Scientist: The target, a CENP-V/GFA domain-containing protein from leotiomyceta, presents a site where greasy side chains lie among charged residues and glycine-rich loops. How does a 73-residue helical minibinder cover such a surface while satisfying the polar groups it buries?

The target sequence is: MASSPPSTLTGNPNSHDPSSFSSSLSATCLCKAIRVTINDNELFTRPRGHLCHCANCRKVAGSYVSSNLAIEKEKVVVDDPQAKMRVYVDLETGSGKKVERCFCGTCGNPIMSIAEIFPTMVIVKMGMFPRIPQPECESFALHRHPWQGRHGDLTQFEIVRGGKKLGE

The starting binder is: SEVDENIEYFKKNAKRPEDVMAFAQYAGAMVQAGKYDDAERILEALIAMPNVPKADKEALSNFLKEVRERKRQ

Co-folded model of the target and the binder:
Amino acid sequence: MASSPPSTLTGNPNSHDPSSFSSSLSATCLCKAIRVTINDNELFTRPRGHLCHCANCRKVAGSYVSSNLAIEKEKVVVDDPQAKMRVYVDLETGSGKKVERCFCGTCGNPIMSIAEIFPTMVIVKMGMFPRIPQPECESFALHRHPWQGRHGDLTQFEIVRGGKKLGE
Amino acid sequence: SEVDENIEYFKKNAKRPEDVMAFAQYAGAMVQAGKYDDAERILEALIAMPNVPKADKEALSNFLKEVRERKRQ
Repeated sequence: MASSPPSTLTGNPNSHDPSSFSSSLSATCLCKAIRVTINDNELFTRPRGHLCHCANCRKVAGSYVSSNLAIEKEKVVVDDPQAKMRVYVDLETGSGKKVERCFCGTCGNPIMSIAEIFPTMVIVKMGMFPRIPQPECESFALHRHPWQGRHGDLTQFEIVRGGKKLGE
Repeated sequence: SEVDENIEYFKKNAKRPEDVMAFAQYAGAMVQAGKYDDAERILEALIAMPNVPKADKEALSNFLKEVRERKRQ
């Protein structure tokens, strides 16, 4: 039998050539009310994202892991003409400083988080994007379930990125 | 100490804003563990770093003030 070509189903990230996102990457939330655009010239050529296994990230993502991009707020445009974005002010953080967790009030799609301790940055929730740039590391890797593996050769931090590495 | 080694590593290698932010999250982890002396040292190093935006330095300074308050209690 002749082999089938690769899938062309809607939402297949491999159908999107990274070169088409050389200066920007956009996505909408599930109901399309909110558009998020990341303006960066190196998004797919210089990895800067991370996978987080902490409980709060898992709750927000509705998944065993959250795909995050910590990036300068000035590089991120949120287009919300119907004012559907809602903010949950999370005060139950390890530092005691707030984290604003932004989501679509219509469809529930997580959008981004903004930490009080670093106000010039946002943490974009990458699951809504048509192709996700390869992350460079995993945080809270110690909190992985026993049935989880590692994601390729990504650097694994026991807790926060930049801290103690798993197995060291 | 391991924290001091990590501080030295961050000071030498943290080039990008997300690296600096990770260093700040490290301080948060120390607070969560009740290691306020470690958190203080990390925050002091962060505030001293060049090219940290003014708004971020202000936020980190406020956090440092709170950590010092917790140490005295």

Colleague: All structures and binding effects here are predicted by computation, not measured in a laboratory. At the start, binder helices 2 and 4 meet the target's hydrophobic Ile117, Phe118, Met121 and Ile123, with salt bridges to target Arg48, Lys97 and Glu136. Each trial makes its swaps in the best design so far.

Scientist: Say what R16K, in the loop before helix 2, and D56Y, in helix 4, do to the interaction.

Colleague: Nothing notable; the predicted interaction holds, and the starting design stays. Lys16 preserves arginine's salt bridge to target Glu136 but drops its hydrogen bond to the target Pro47 backbone. Tyr56 still touches target Phe118 but gives up aspartate's hydrogen bonds to target Thr120. The binder shifts, and new helix 1 contacts may compensate.

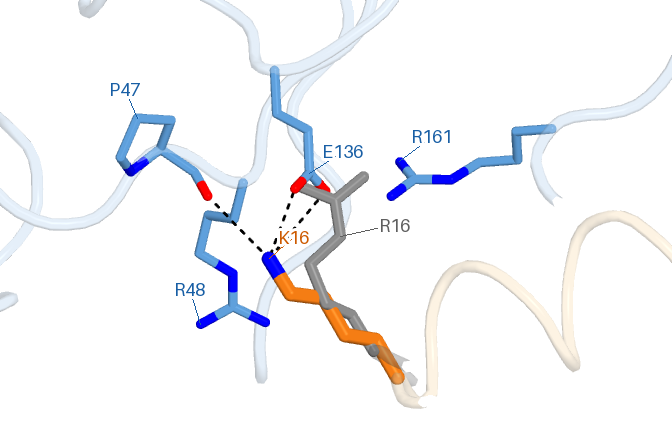
R16K near target Pro47, Glu136 and Arg161, with the old binder laid onto the new pose, the old side chain gray, the new one orange and target residues blue. In every panel, a dashed line is a polar contact in that particular model; the discussion ignores those that don't recur across predictions.

Scientist: Do Y26F in helix 2 and L60A in helix 4 make a better or a worse binder?

Colleague: Neither; it is predicted to stay comparable, and the swaps are not kept. Phe26 rests against target Val160 as tyrosine does, and Ala60 loses only leucine's glancing contact with target Ile117 and Phe118.

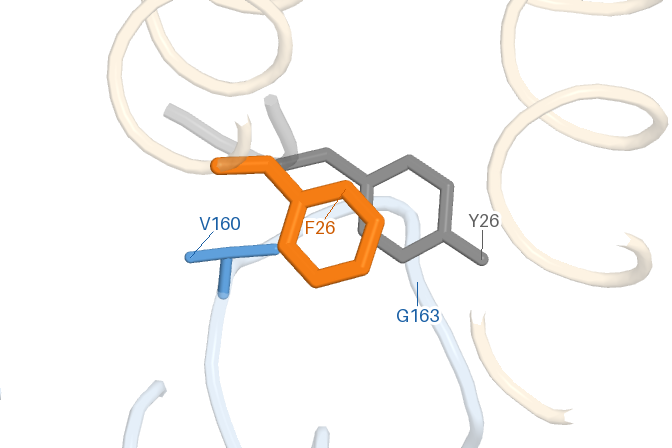
Y26F beside target Val160 and Gly163.

Scientist: Is the interaction likely to be reinforced by E18T in helix 2 and A59L in helix 4?

Colleague: No, it is predicted to be severely undermined. Binder Glu18 forms a salt bridge with target Arg48, and binder Ala59 fits against target Ile117 and Pro119. Losing the charge or crowding that fit could be responsible, but the variant cannot be placed reliably, so its contacts are unknown.

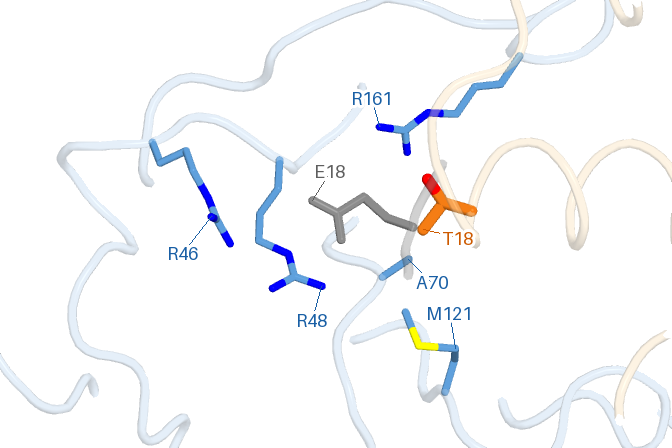
E18T among target Arg46, Arg48, Ala70 and Arg161.

Scientist: Say what Q25M and Q32E, both in helix 2, do to the interaction.

Colleague: They tighten the predicted interaction, and both carry forward. Met25 grazes target Ile117 and Val160, where glutamine grazes target Ile123 and Val160. Glu32 keeps glutamine's contact with target Gly94. These small differences do not clearly explain the gain.

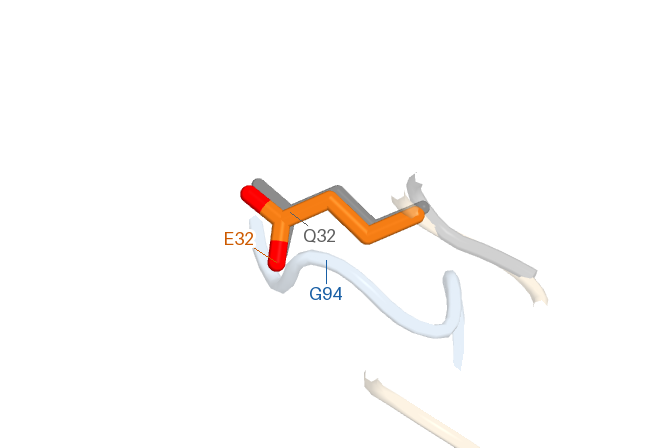
Q32E next to target Gly94.

Scientist: Is the binder better or worse with E18I and E32T in helix 2?

Colleague: Much worse, by prediction, so both are dropped. Ile18 touches target Ala70 and Arg161 but cannot reproduce glutamate's salt bridge to target Arg48. The shorter Thr32 only skims target Gly94, which glutamate contacts fully. Either loss could matter.

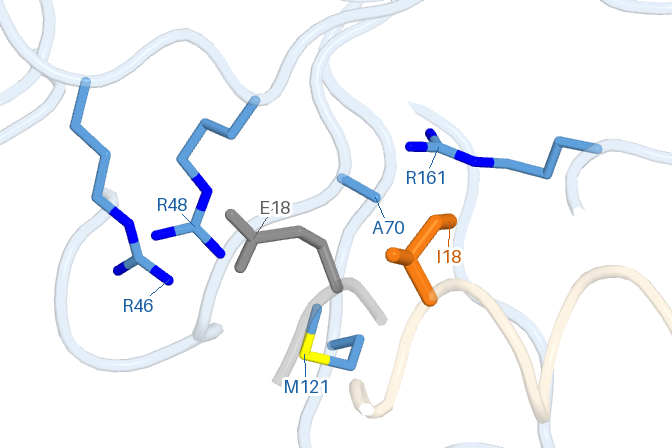
E18I with target Arg48, Ala70 and Arg161.

Scientist: Are P17Y in helix 2 and A59F in helix 4 likely to reinforce the interaction?

Colleague: No, they are expected to undermine it greatly. Tyr17 trades proline's contact with target Glu72 for target Phe118 and a hydrogen bond to target Thr120. Phe59 adds target Glu116 to alanine's partners. The added contacts do not explain the loss, though two large rings may be hard to accommodate.

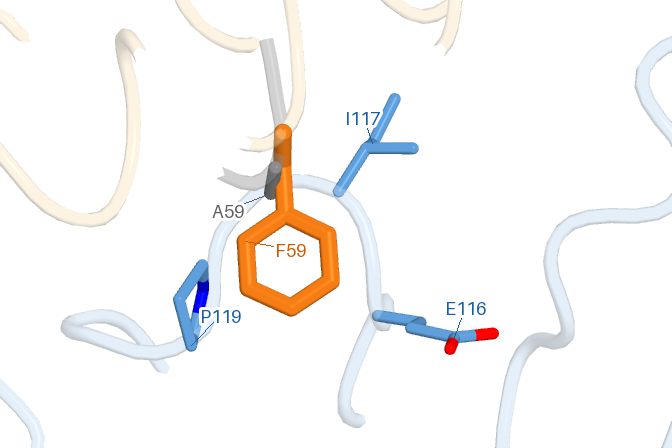
A59F beside target Glu116, Ile117 and Pro119.

Scientist: What do F63D and E66W, both in helix 4, do to the interaction?

Colleague: They loosen it sharply in the prediction, leaving no trustworthy bound arrangement. Binder Phe63 lies against target Ser95, Lys97 and Ile117, while binder Glu66 pairs with that lysine. Aspartate plausibly suits the isoleucine poorly, and tryptophan cannot form the salt bridge.

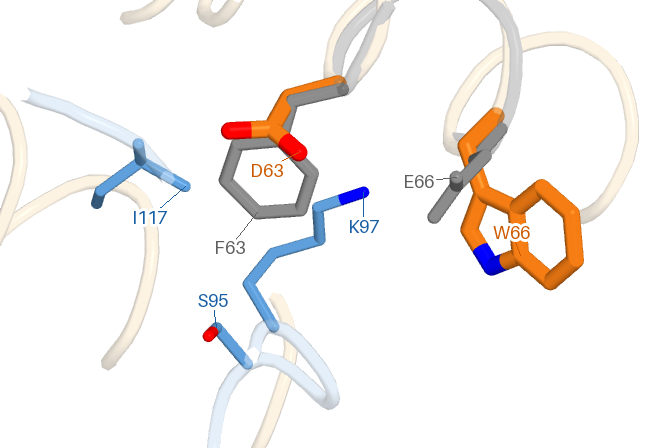
F63D and E66W near target Ser95, Lys97 and Ile117, with the variant laid onto the earlier design's pose.

Scientist: Assess whether M21F and G28E, in helix 2, give a better or a worse binder.

Colleague: A better binder, as modelled, and both swaps are kept. Phe21 retains methionine's contacts with target Phe118, Met121 and Ile123 and also reaches target Ala70. Where glycine hardly meets the target, Glu28 contacts target Gly94, Ser95 and Ile117, hydrogen bonding to the serine's backbone and side chain. Binder Glu32 and Arg70 also gain hydrogen bonds to the target Gly94 backbone. Fuller packing and a better-anchored loop may both contribute.

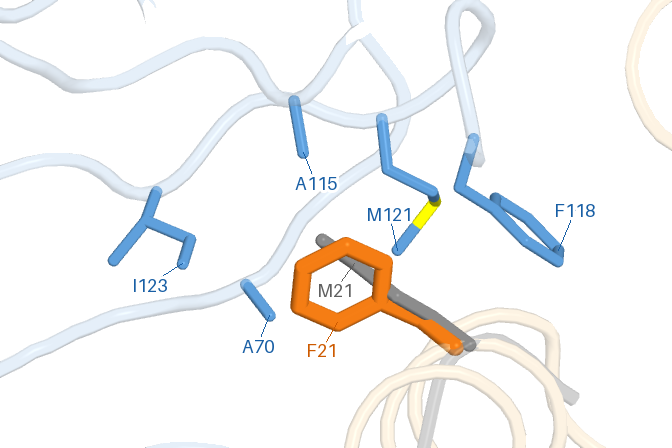
M21F among target Ala70, Phe118, Met121 and Ile123.

Scientist: Is the interaction likely to be reinforced by M49H in a loop and L60Q in helix 4?

Colleague: No, the prediction is that they undermine it. Binder position 49 makes no lasting target contact either way. Binder Leu60 now presses against target Phe118, which polar glutamine only brushes, so lost hydrophobic contact is a plausible cause.

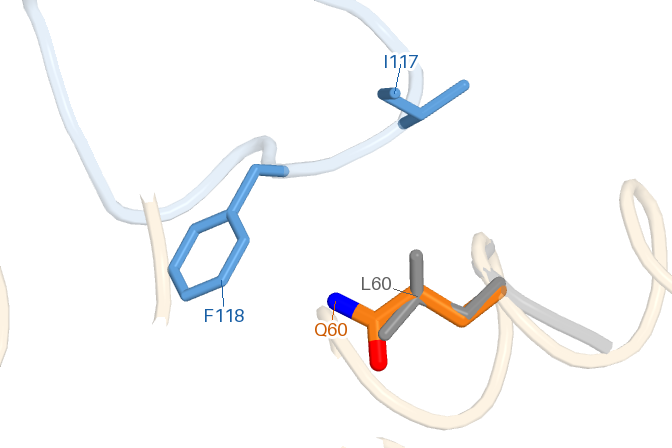
L60Q near target Ile117 and Phe118.

Scientist: Say what R16F in the loop and K54E in helix 4 do.

Colleague: They greatly loosen the computed interaction. Binder Arg16 touches target Arg46, hydrogen bonds to target Pro47 and pairs with target Glu136, whereas Phe16 finds no steady partner. Binder position 54 has none before or after, but its charge reversal could act indirectly, so the cause remains unsettled.

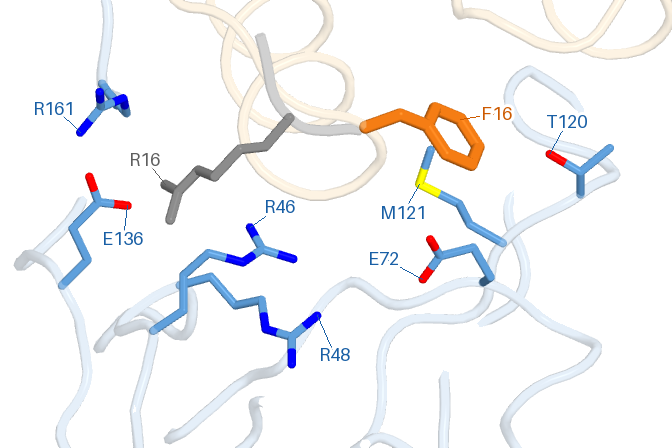
R16F with target Arg46, Arg48, Glu136 and Arg161.

Scientist: Do F21M in helix 2 and F63N in helix 4 make the binder better or worse?

Colleague: Worse, according to the prediction. Returning to Met21 gives up target Ala70, and Asn63 scarcely reaches target Ser95 and Ile117, which phenylalanine covers. Binder Leu60 also loses target Phe118. Thinner packing probably outweighs a salt bridge gained between binder Glu66 and target Lys97.

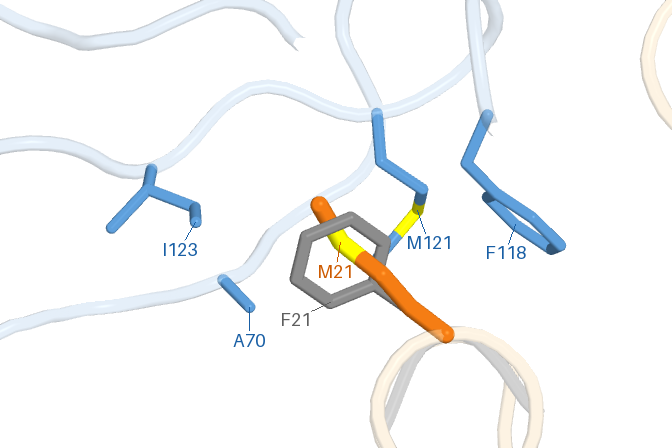
F21M beside target Ala70, Phe118, Met121 and Ile123.

Scientist: Are E28T in helix 2 and F63I in helix 4 likely to reinforce the interaction?

Colleague: No, they are predicted to undermine it badly. Thr28 touches target Ile117 but loses glutamate's hydrogen bonds to target Ser95, perhaps for lack of reach. Ile63 keeps phenylalanine's partners and adds target Lys97. That points toward E28T, though the trial does not isolate it.

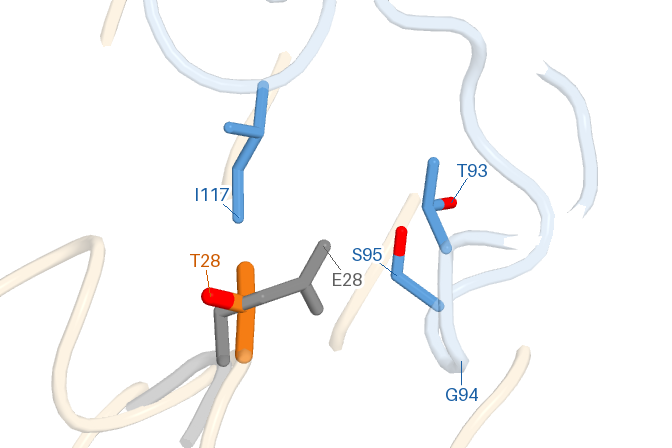
E28T near target Gly94, Ser95 and Ile117.

Scientist: What do D19Q in helix 2 and A55I in helix 4 do to the interaction?

Colleague: They loosen the modelled interaction a great deal. Binder Asp19 pairs with target Arg161, and binder Ala55 grazes target Pro119 and Thr120. The variant sits differently, with Gln19 hydrogen bonding to target Glu92 and Ile55 against target Leu142. The salt bridge may help hold the earlier orientation.

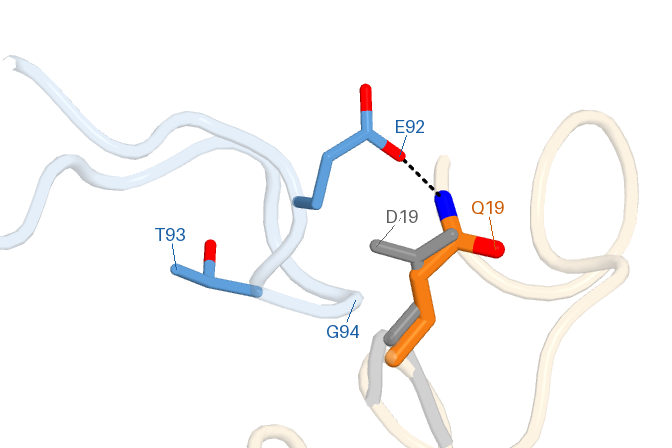
D19Q near target Glu92, Thr93 and Gly94, with the old binder laid onto the new pose.

Scientist: Is it a better or a worse binder with E2Q in helix 1 and E18I in helix 2?

Colleague: A far worse one, as predicted. Gln2 keeps glutamate's contact with target Lys164. Ile18 meets target Ala70, Met121 and Arg161 but forfeits salt bridges to target Arg46 and Arg48. Both trials containing E18I fare very poorly, suggesting that hydrophobic contact cannot replace the charge.

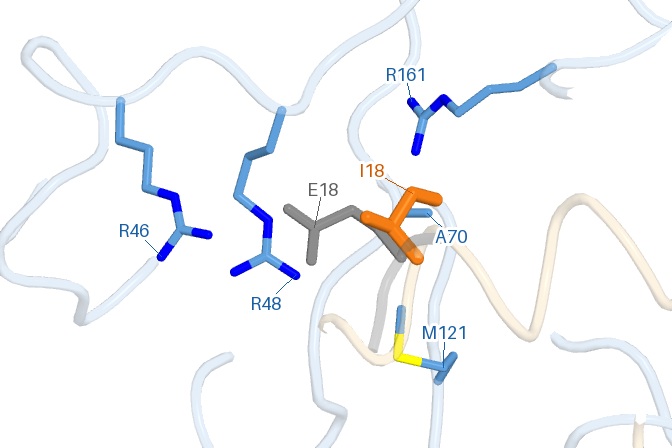
E18I among target Arg46, Arg48, Ala70 and Met121.

Scientist: Is the interaction likely to be reinforced by R16Y in the loop and V20A in helix 2?

Colleague: Yes, reinforcement is predicted, and this becomes the best design so far. Tyr16 stays against target Arg46, losing arginine's hydrogen bond and salt bridge but removing a positive charge near target Arg46 and Arg161. Ala20 touches target Phe118 as valine does. Relief of repulsion may help, yet phenylalanine also removes that charge and its trial fares far worse. Tyrosine's retained contact or the accompanying swaps could make the difference.

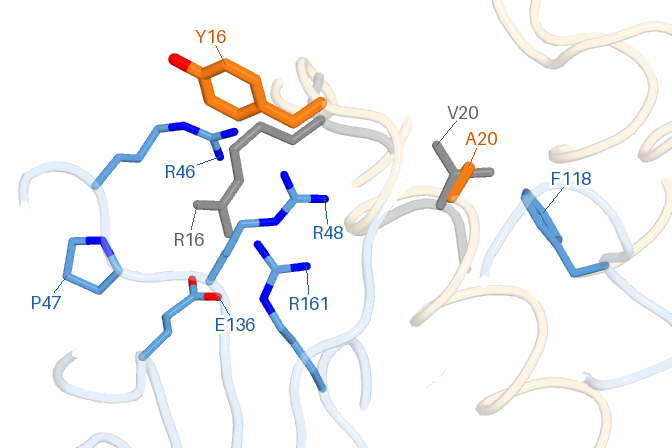
R16Y and V20A with target Arg46, Phe118, Glu136 and Arg161.

Scientist: Say what N6G in helix 1 and E18H in helix 2 do.

Colleague: They loosen the predicted interaction. Gly6 loses asparagine's hydrogen bond to the target Gly162 backbone, and glycine tends to destabilize helices. His18 contacts target Arg48 and Ala70 but lacks glutamate's salt bridges, again suggesting that the negative charge matters.

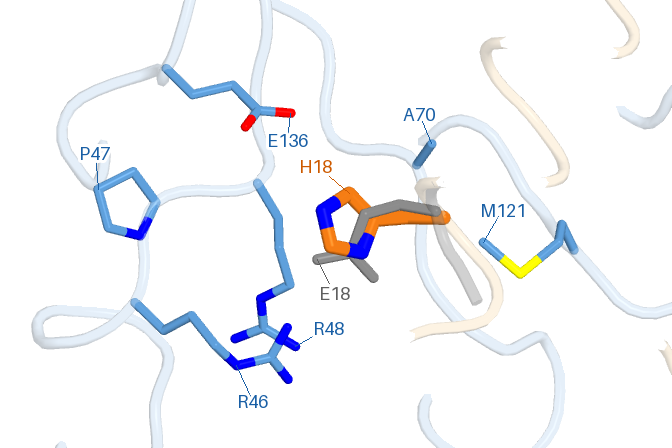
E18H beside target Arg46, Arg48 and Ala70.

Scientist: Do I7V in helix 1 and A55K in helix 4 make a better or a worse binder?

Colleague: Neither; predicted binding stays comparable, and they are not kept. Binder position 7 has no stable target contact with either residue. Lys55 leans on target Pro119, which alanine only grazes, without evident benefit.

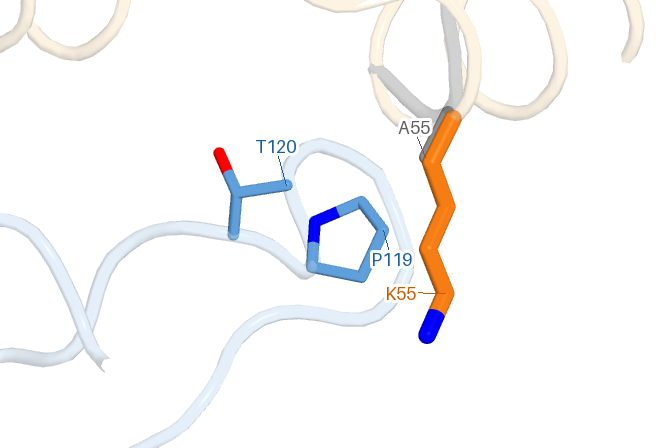
A55K next to target Pro119 and Thr120.

Scientist: Which design is best overall?

Colleague: The one carrying R16Y, V20A, M21F, Q25M, G28E and Q32E. It is predicted to bind far better than the start, with a confidently modelled interface.

Its sequence is: SEVDENIEYFKKNAKYPEDAFAFAMYAEAMVEAGKYDDAERILEALIAMPNVPKADKEALSNFLKEVRERKRQ

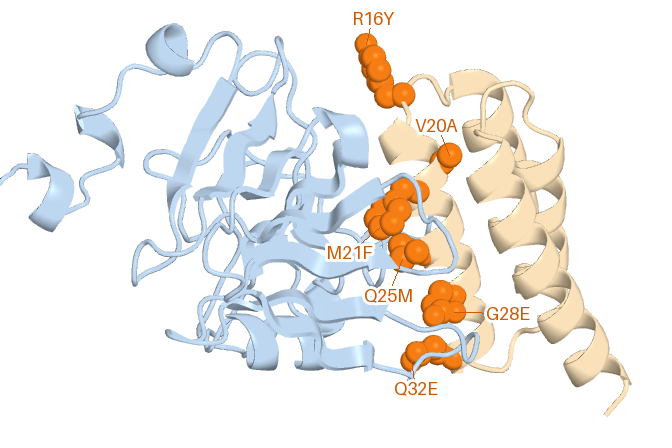
The final complex, with the target pale blue, the binder pale orange and side chains that differ from the start as orange spheres.

Scientist: What does this target want from a binder?

Colleague: The predictions favor a hydrophobic center over target Ile117, Phe118, Met121 and Ile123, supplied by binder Phe21, Met25, Leu60 and Phe63, with small alanines at positions 20, 24 and 59. Around it they favor acidic side chains: binder Glu18 for target Arg46 and Arg48, binder Asp19 for target Arg161, and binder Glu28 and Glu32 to hydrogen bond with the target's Gly94 and Ser95 loop. Tyrosine at binder position 16 fits against target Arg46.

Because the swaps come in pairs, each single preference is an inference. Within that limit, the predictions argue against removing the acids at binder positions 18, 19 and 28, placing polar residues at 60 or 63, and adding bulk at 59.